A tyrosine on a helix of this kinase domain presents an aromatic ring to the binder, with a glutamate and a cysteine close by on the same surface. The target is a protein kinase domain-containing protein from Bilateria, and the sequence here may be one domain of it.

Target: MINEGKWTAPEAANYNRFTTKSDVWSFGILLTEITTYGRTPYPGMTNAEVLQQVDAGYRMPCPPVCPLELYEIMCQCWKADPEKRPTFETLQWKLEDLFNLDVSDYREAGSS

The binder is a nanobody, numbered sequentially along the chain shown.

Starting design: QVQLVESGGGLVQAGGSLKVSCAASGRTLHLPFMAWFRQAPGKEREFVSGINLLGDTYYADSVKGRFTISRDNTKNTVSLQMDSLKPEDTAVYYCAASSTYYEGIFPESNLGYWGQGTQVTVSS

Backbone model:
Amino acid sequence: MINEGKWTAPEAANYNRFTTKSDVWSFGILLTEITTYGRTPYPGMTNAEVLQQVDAGYRMPCPPVCPLELYEIMCQCWKADPEKRPTFETLQWKLEDLFNLDVSDYREAGSS
Amino acid sequence: QVQLVESGGGLVQAGGSLKVSCAASGRTLHLPFMAWFRQAPGKEREFVSGINLLGDTYYADSVKGRFTISRDNTKNTVSLQMDSLKPEDTAVYYCAASSTYYEGIFPESNLGYWGQGTQVTVSS
């Protein structure tokens, strides 16, 4: 596949290594779109600039009003080493835990 | 608006230990990368150590094995434990930070927040 976008993991863009872990990278990019209400990733950068900067270690800053814990999940999806990125199963657990913190507090008050 | 305040500098004998700390204050802000730089008299400022939001650590070769960086994300603080100190470690130590996450070595020019520095003096 030809690298055409800001959603592609660097190993997929550079070496054509498309895996579940490169999809995890793209999911992290999707999270920035969700938390910015659909804004394009890496505003003001071309696709070529993005690949160069990401290869050098650059990652998008925390979106405005994004909870720190959610930004930590994004950063984990963008580990340079694909083997250090979480699995989608781990991501599901992390996201459920993040949103369930408030549900757990509410649940104690409401007795299920 | 972000203010970085270093503490813990001082005078110590060679072979001794010292811990410097840096706290970020001001508006609620997370700082995905925090780092220590130092500047000795007559020298250019140099990177010492860095730590990112996920706990990955980076060290200059001259301090590897002697210095340990750590952070407390709940308080936006970073600390540098300096062991086996040498006279060549004498410098003003600056805390620096970025609101941008960076995987690997962070370019100094992209660190937007700097403290005023704390003096560390190592006597022989």
């Amino acid at each position: 596949m030809i690298n055409e976008g800001k959603w592609t993991a660097p190993e997929a863009a550079n070496y054509n290594r498309f895996t579940t872990k490169s999809d995890v990278w793209s999911f992290g990019i999707l999270l920035t779109e969700i938390t910015t209400y659909g804004r394009t990733p890496y505003p003001g950068m071309t696709n070529a600039e993005v690949l160069q900067q990401v290869d050098a270690g650059y990652r998008m800053p925390c979106p405005p009003v994004c909870p720190l814990e959610l930004y930590e999940i994004m950063c984990q999806c963008w580990k340079a080493d694909p083997e250090k990125r979480p699995t989608f199963e781990t991501l599901q657990w992390k996201l459920e835990d993040l949103f369930n913190l408030d549900v757990s507090d509410y649940r104690e008050a409401g007795s299920s | 608006q972000v203010q970085l305040v270093e503490s813990g500098g001082g005078l110590v004998q060679a072979g001794g230990s010292l811990k410097v700390s840096c706290a970020a204050s001001g508006r609620t802000l997370h700082l995905p990368f925090m780092a220590w730089f130092r500047q000795a008299p007559g020298k250019e400022r140099e990177f010492v150590s860095g730590i990112n939001l996920l706990g990955d650590t980076y060290y200059a070769d001259s301090v590897k094995g002697r210095f340990t960086i750590s952070r407390d994300n709940t308080k936006n603080t970073v600390s540098l434990q300096m062991d086996s100190l040498k006279p060549e470690d004498t410098a003003v130590y600056y805390c620096a930070a970025s609101s941008t996450y960076y995987e690997g070595i962070f370019p100094e020019s992209n660190l937007g927040y700097w403290g005023q520095g704390t003096q560390v003096t190592v006597s022989s």

That tyrosine is the target's Tyr71, and three binder residues rest on it: Pro32 in CDR1, Leu53 in CDR2 and Tyr101 in CDR3. Leu54 lies along the same helix, against Glu72, Cys75 and Gln76, and also reaches Lys79, which forms a salt bridge with the binder's Asp56. The rest of CDR3 works along a target loop, with Tyr102 at Ala56 to Tyr58 and Glu103 at Gly57, Arg59, Lys79 and Ala80. Everything below, structures and outcomes alike, is a structural model's computed best guess, and none of it has been measured.

Would the L53Y + Y101S mutant bind the target better or worse than the running best, which for now is the starting design?

Result: Far worse, according to the prediction. Leu53 sits in CDR2 against the target's Leu68, Tyr71 and Glu72. Tyr101, in CDR3, covers Arg59, Tyr71 and Cys75 and adds backbone hydrogen bonds to Arg59 and Tyr71. The model can't place the mutant reliably, so there are no new contacts to read. Serine is much smaller than tyrosine, and lost coverage may be part of the problem, but the two edits came together. The starting design carries on.

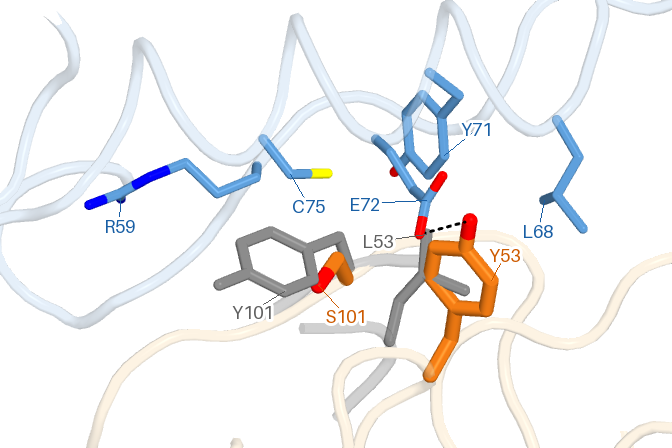
Y101S and L53Y, with the old side chains in gray, the new ones in orange and target residues including Arg59, Tyr71 and Cys75 in blue. These views use one predicted model apiece and draw its polar contacts as dashes; the text follows the consensus of the predictions, so the two can differ.

I'm worried H30Y + Y101R might wreck binding. Should I be?

Result: Yes, binding is predicted to worsen, and by a lot. His30, in CDR1, leans on the target's Leu68, while Tyr101 holds the place on Arg59, Tyr71 and Cys75 described above. Once more the model finds no dependable pose. One likely cost is charge: arginine at 101 sets a positive side chain beside the target's own Arg59. The larger residue at 30 could also contribute. The running best doesn't change.

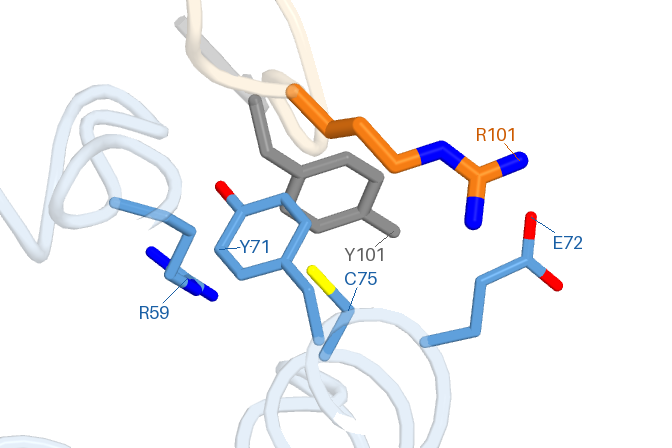
Y101R, shown with the target's Arg59, Tyr71, Glu72 and Cys75.

Which direction does the affinity for the target move with T100S + Y101R?

Result: Downward, and steeply, in the prediction. Thr100 touches the target's Tyr58 from CDR3, and serine there is a modest trim. Y101R is the more drastic change, again swapping an aromatic ring for a positive charge near Arg59. That makes it the likelier culprit, though this pair can't prove it. The mutant has no trustworthy placement, and the starting design remains the reference.

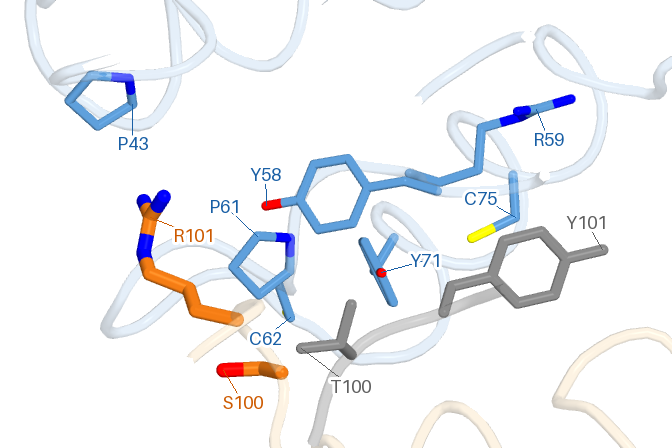
Y101R and T100S laid onto the earlier design's pose, near the target's Tyr58, Arg59, Tyr71 and Cys75.

Can you tell me, please, whether binding to the target gets worse or better with the D56W + I105L mutant?

Result: Much worse, most likely. Asp56, in CDR2, makes a salt bridge with the target's Lys79. Tryptophan has no charge to offer that lysine, so losing the ion pair is a reasonable suspect. Ile105, in CDR3, has no steady contact with the target, and leucine is a close relative of it. The mutant's pose is too uncertain to show what replaces the salt bridge. The edits are dropped.

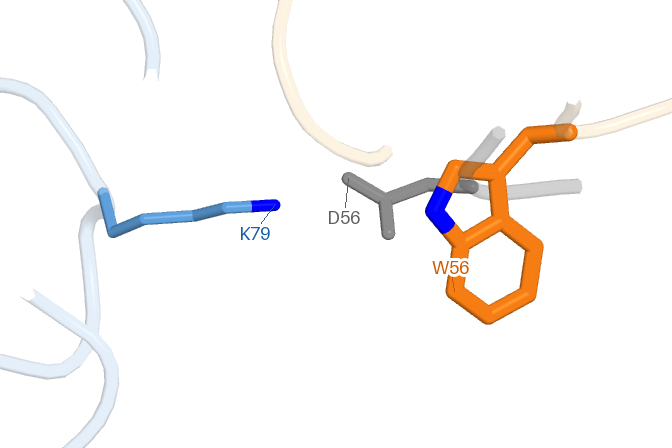
D56W, shown with the target's Lys79.

Would you expect L54A + S99G to loosen this binder's hold on the target?

Result: Yes, the hold is predicted to loosen severely. Leu54 is the CDR2 residue lying over Glu72, Cys75, Gln76 and Lys79, and alanine leaves much less greasy surface to cover them. Ser99, in CDR3, only grazes the target's Pro61 and Cys62, so it seems to have less to lose. Still, both edits arrive at once, and the model offers no reliable complex in which to compare them. The starting design stays in front.

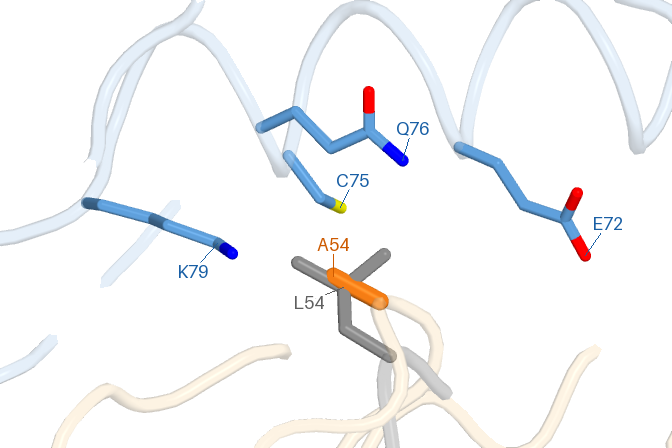
L54A, shown with the target's Glu72, Cys75, Gln76 and Lys79.

Would the T100I + Y102N mutant bind the target better or worse than the running best?

Result: Worse than the running best, the model expects, though the complex still forms with a readable pose. Tyr102 starts out against the target's Ala56, Gly57 and Tyr58, with its side chain hydrogen-bonded to the backbone of Ala56. Asparagine keeps only Gly57 as a packing partner and bonds to the backbone of Tyr58 instead. Ile100 has just a light touch on Tyr58 and Arg59. The smaller side chain at 102 probably covers less of the loop, but the share owed to each edit is unknown. Neither is kept.

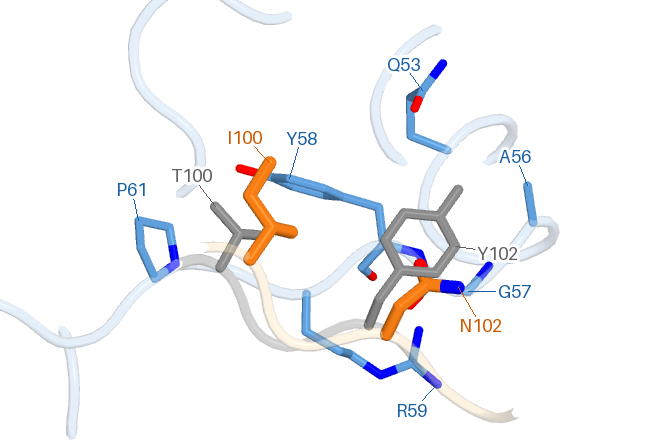
Y102N and T100I, near the target's Ala56, Gly57, Tyr58 and Arg59.

I'm worried H30I + Y102A might wreck binding. Should I be?

Result: No, the prediction leaves binding about where it was. Ile30 still rests on the target's Leu68, as His30 did. Ala102 loses the hydrogen bond to Ala56 and barely grazes Gly57, and Glu103 no longer packs against Gly57. In exchange, the binder's Phe106 now packs on Tyr58. That new aromatic contact may offset some of the loss. A tie doesn't replace the reference, so the starting design continues.

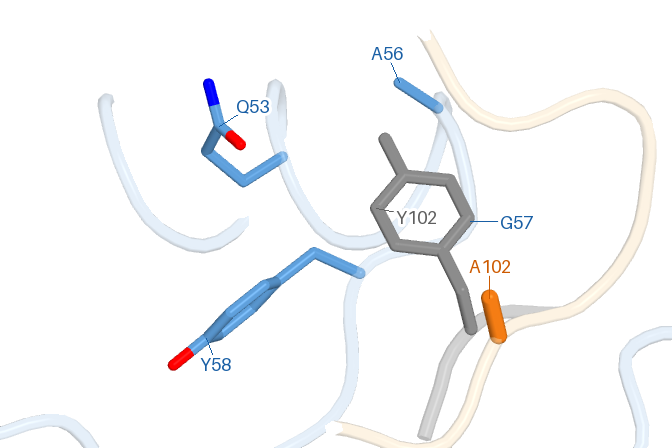
Y102A, shown with the target's Gln53, Ala56, Gly57 and Tyr58.

Which direction does the affinity for the target move with P32K + E103D?

Result: Upward, in the prediction, and both edits are carried forward. Lys32 stays on the target's Tyr71, where Pro32 was. Asp103 keeps the backbone-to-backbone hydrogen bond with Gly57, forms a salt bridge with Arg59, and uses its side chain to bond to the backbone of Ala80. There are losses too: His30 lets go of Leu68, Thr100 of Tyr58, and Tyr101 of its backbone bond with Arg59. The new ion pair is a plausible source of the gain, but the lysine changed at the same time.

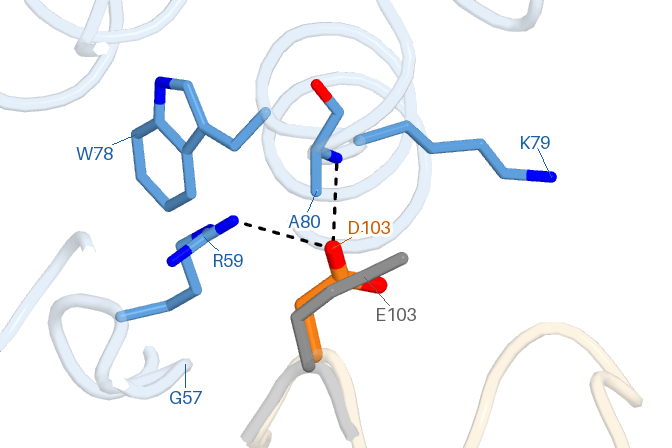
E103D, shown with the target's Gly57, Arg59, Lys79 and Ala80.

Can you tell me, please, whether binding to the target gets worse or better with the L53I + Y101F mutant, built on the new running best?

Result: Worse, most likely, and by a wide margin. These look like gentle edits. Isoleucine is as greasy as leucine but branches differently, and phenylalanine is tyrosine without its hydroxyl. Leu53 covers Leu68, Tyr71 and Glu72, while Tyr101 covers Arg59, Tyr71 and Cys75. The model can't settle the mutant on the target, so no contact explains the drop. It may be that shape at 53, the hydroxyl at 101, or both matter here. The running best holds.

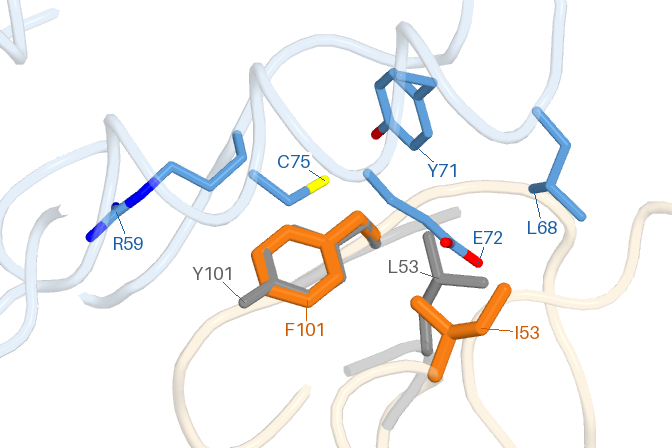
Y101F and L53I, near the target's Arg59, Leu68, Tyr71 and Cys75.

Would you expect H30G + I105P to loosen this binder's hold on the target?

Result: No, the hold is predicted to be about the same. His30 has had no steady contact with the target since P32K + E103D came in, and Ile105 has none either. Gly30 and Pro105 don't gain any. With no target contact at stake, a flat outcome makes sense. The edits aren't adopted.

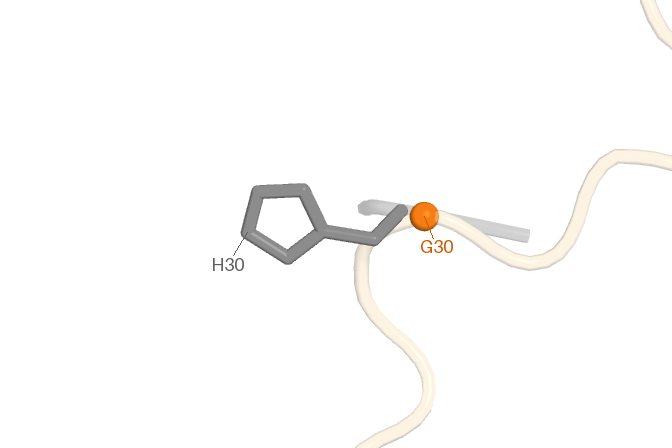
H30G, with no target residue close enough to be drawn.

Would the L53F + Y101R mutant bind the target better or worse than the running best?

Result: Far worse than the running best, by the model's reckoning. Phe53 is bulkier than the leucine that rests on Leu68, Tyr71 and Glu72, and may not fit the same space. Arg101 again brings positive charge close to the target's Arg59. Either edit could be enough, and with no firm pose for the mutant, the pair can't be untangled. The running best is untouched.

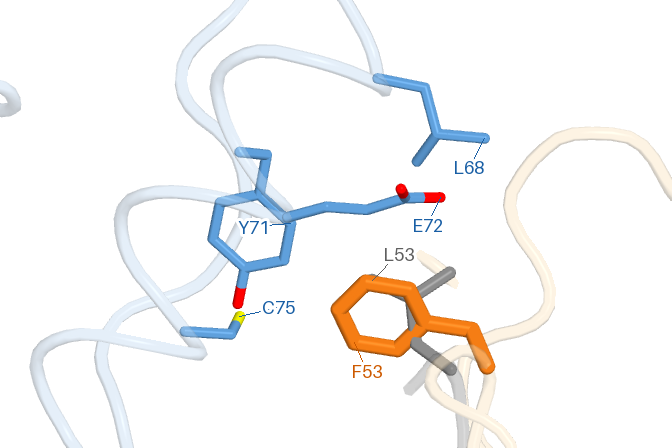
L53F laid onto the earlier design's pose, near the target's Leu68, Tyr71, Glu72 and Cys75.

I'm worried K32A + F33Q might wreck binding. Should I be?

Result: Somewhat, since binding is predicted to worsen, though without the collapse seen in some other mutants. Lys32 packs on the target's Tyr71, and Ala32 hardly reaches it. Phe33, also in CDR1, has no steady target contact before or after becoming glutamine. Elsewhere, Tyr101 regains a backbone-to-backbone hydrogen bond with Arg59, while Asp103 stops packing on that arginine. The shorter side chain at 32 is a sensible suspect, but F33Q may matter too. Lys32 and Phe33 both stay.

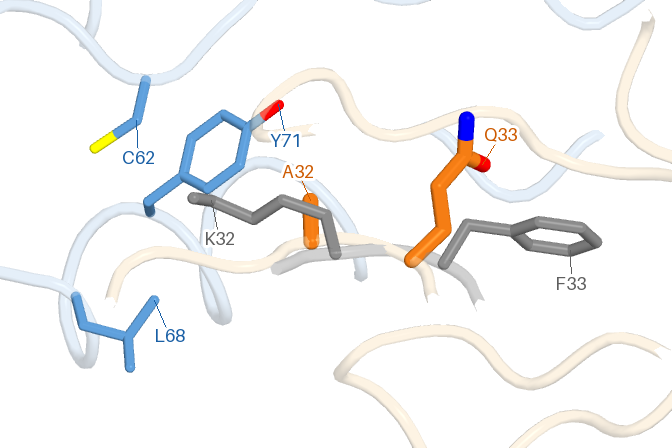
K32A and F33Q, near the target's Cys62, Leu68 and Tyr71.

Which direction does the affinity for the target move with Y58F + S99D?

Result: Upward, the model predicts, and the pair joins the running best. The contacts don't say why. The binder's residue 58, in CDR2, has no steady contact with the target as tyrosine or as phenylalanine. Residue 99, in CDR3, has none as serine or as aspartate. One edit removes a hydroxyl and the other adds a negative charge, but nothing here shows which of them helps.

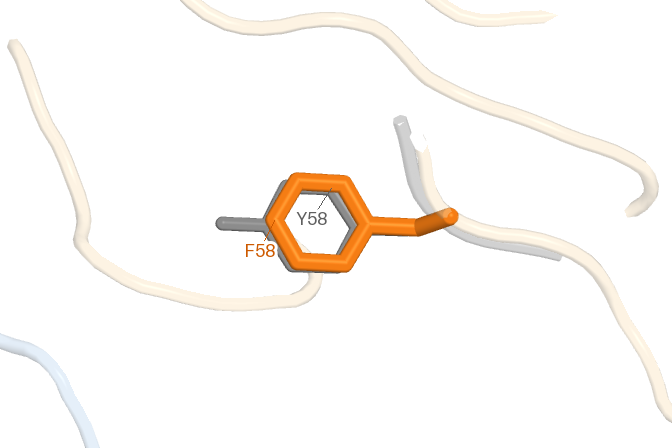
Y58F, with no target residue close enough to be drawn.

Can you tell me, please, whether binding to the target gets worse or better with the L53P + L54V mutant?

Result: Far worse, most likely. This mutant alters both neighboring CDR2 leucines. Leu53 lies on Leu68, Tyr71 and Glu72, and Leu54 on Glu72, Cys75 and Gln76. Proline is rigid and valine is shorter than leucine, so the loop may no longer present the same greasy surface. No dependable pose emerges to test that idea, and both leucines are retained.

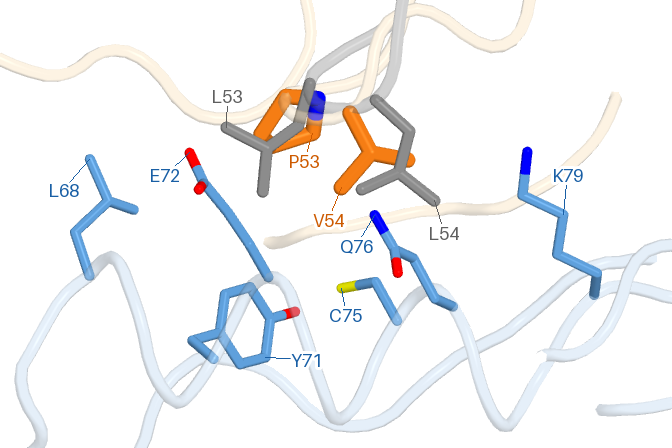
L54V and L53P, near the target's Leu68, Tyr71, Glu72, Cys75 and Gln76.

Would you expect L54F + Y102E to loosen this binder's hold on the target?

Result: Yes, and drastically, in the prediction. Phenylalanine keeps position 54 greasy but adds bulk beside Glu72, Cys75 and Gln76. Glutamate at 102 replaces the aromatic ring that lies on Ala56, Gly57 and Tyr58, whose side chain also bonds to the backbone of Ala56. Bulk at 54 may be the trouble, or the charge at 102, or both. The mutant has no convincing placement, and the running best stands.

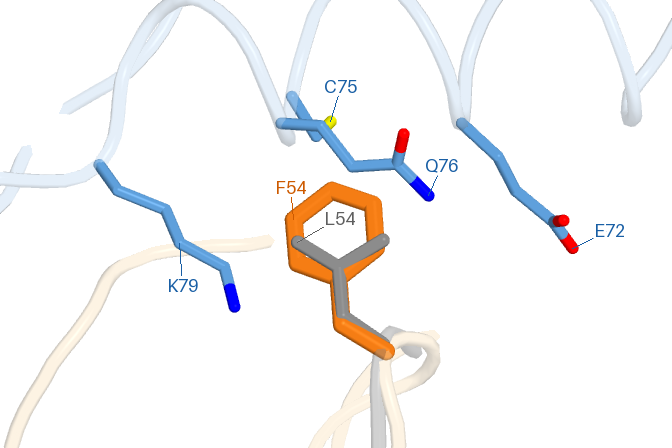
L54F laid onto the earlier design's pose, near the target's Glu72, Cys75, Gln76 and Lys79.

Would the L54F + Y101D mutant bind the target better or worse than the running best?

Result: Far worse than the running best, as modelled. Phe54 appears again, this time with aspartate in place of the tyrosine that covers Arg59, Tyr71 and Cys75. An acid might be expected to suit Arg59, but aspartate is small and has no ring to lay on Tyr71. That loss could outweigh any gain in charge. The model gives no reliable complex, so the blame stays shared, and neither edit is kept.

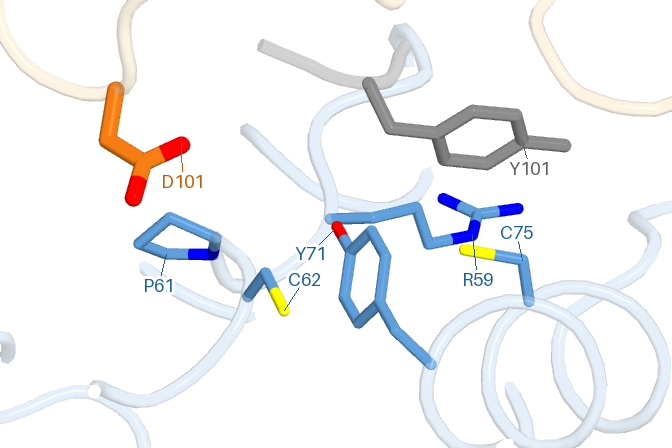
Y101D laid onto the earlier design's pose, near the target's Arg59, Cys62, Tyr71 and Cys75.

I'm worried L31I + F33Y might wreck binding. Should I be?

Result: No, it should enhance it, according to the prediction, and both edits are carried forward. Residues 31 and 33 are in CDR1, and neither has a steady contact with the target before or after. Isoleucine is a close swap for leucine, and tyrosine adds a hydroxyl to phenylalanine's ring. The contacts leave the improvement unexplained, and the two edits aren't separated.

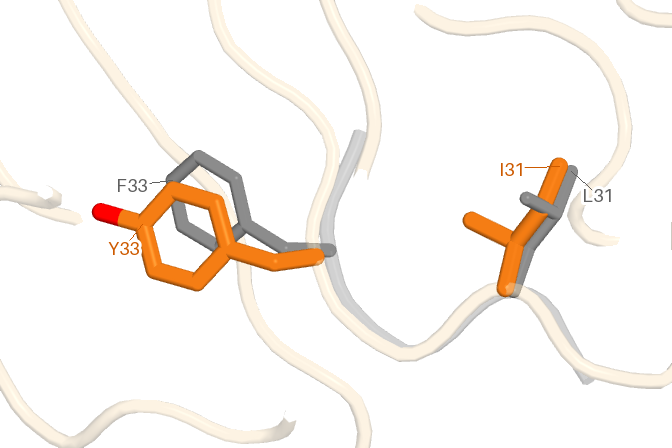
L31I and F33Y, with no target residue close enough to be drawn.

Which direction does the affinity for the target move with L53R + D103L?

Result: Downward, and very far, the model suggests. Arg53 would put a charge where leucine rests on Leu68, Tyr71 and Glu72. Leu103 can't form the salt bridge that Asp103 makes with Arg59, or its side-chain hydrogen bond to the backbone of Ala80. In effect the mutant swaps greasy for charged at one site and charged for greasy at the other, and either could hurt. No credible pose comes out, and the running best remains.

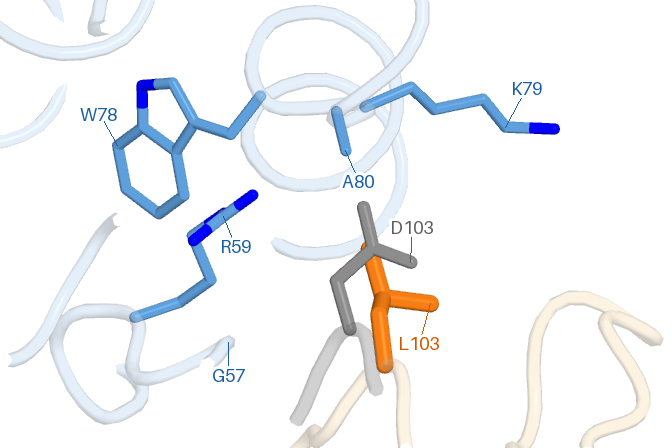
D103L laid onto the earlier design's pose, near the target's Gly57, Arg59, Lys79 and Ala80.

Can you tell me, please, whether binding to the target gets worse or better with the K32Y + Y101E mutant?

Result: Worse, most likely, though this time the pose is readable. Tyr32 keeps hold of Tyr71 and adds Cys62. Glu101 still packs on Arg59 and Cys75 and gains a backbone-to-backbone hydrogen bond with Arg59, but it loses Tyr71. Leu54 also picks up Lys79, and Thr100 picks up Tyr58. Those additions evidently don't compensate in the prediction, and the missing aromatic ring at 101 is one possible reason. The edits are set aside.

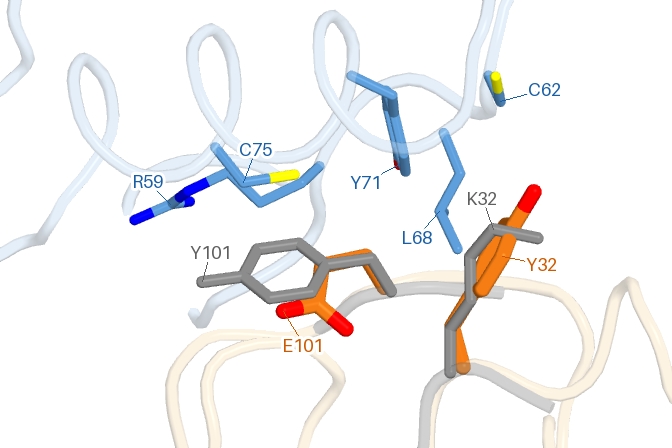
Y101E and K32Y, near the target's Arg59, Cys62, Leu68, Tyr71 and Cys75.

The overall best is therefore the design that took in L31I + F33Y. It carries six edits relative to the start, P32K, E103D, Y58F, S99D, L31I and F33Y, and its binding is predicted to be far better.

Final design: QVQLVESGGGLVQAGGSLKVSCAASGRTLHIKYMAWFRQAPGKEREFVSGINLLGDTFYADSVKGRFTISRDNTKNTVSLQMDSLKPEDTAVYYCAASDTYYDGIFPESNLGYWGQGTQVTVSS

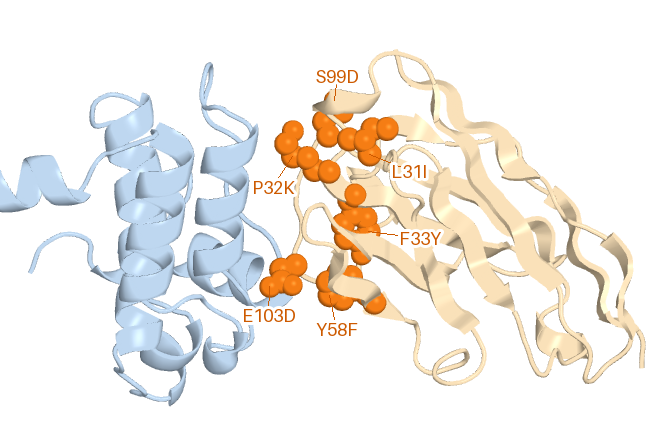
The whole final complex, with the target in pale blue, the binder in pale orange and the side chains that differ from the start as orange spheres.

So what does this target want from a binder? The predictions favor a greasy patch of the right shape against its helix. Leu53 covers Leu68, Tyr71 and Glu72, and Leu54 covers Glu72, Cys75 and Gln76. Every mutant that altered either leucine fared far worse, whether the newcomer was smaller, bulkier, rigid or charged. All of those edits came in pairs, so the safest reading is to keep both leucines.

Tyr101 deserves the same care. It bridges Arg59, Tyr71 and Cys75, and no replacement tried there did well, though none was tried alone. Arginine looks especially poor beside Arg59, and an acid doesn't make up for the tyrosine.

Charge pays where it meets its opposite. The predictions favor Asp56 facing Lys79 and Asp103 facing Arg59, and they advise against putting uncharged side chains at either place, with the caution that both tests included a second edit. At position 32, lysine resting on Tyr71 belongs to the best design, and the mutants with alanine or tyrosine there did worse.

Tyr102 is more forgiving. It covers Ala56, Gly57 and Tyr58 in the final design, yet a mutant with alanine there held level, while those with asparagine or glutamate lost ground. Finally, positions without steady target contact are still worth exploring. Edits at 31, 33, 58 and 99 came with predicted gains that the contacts can't explain, so they're better treated as leads than as rules.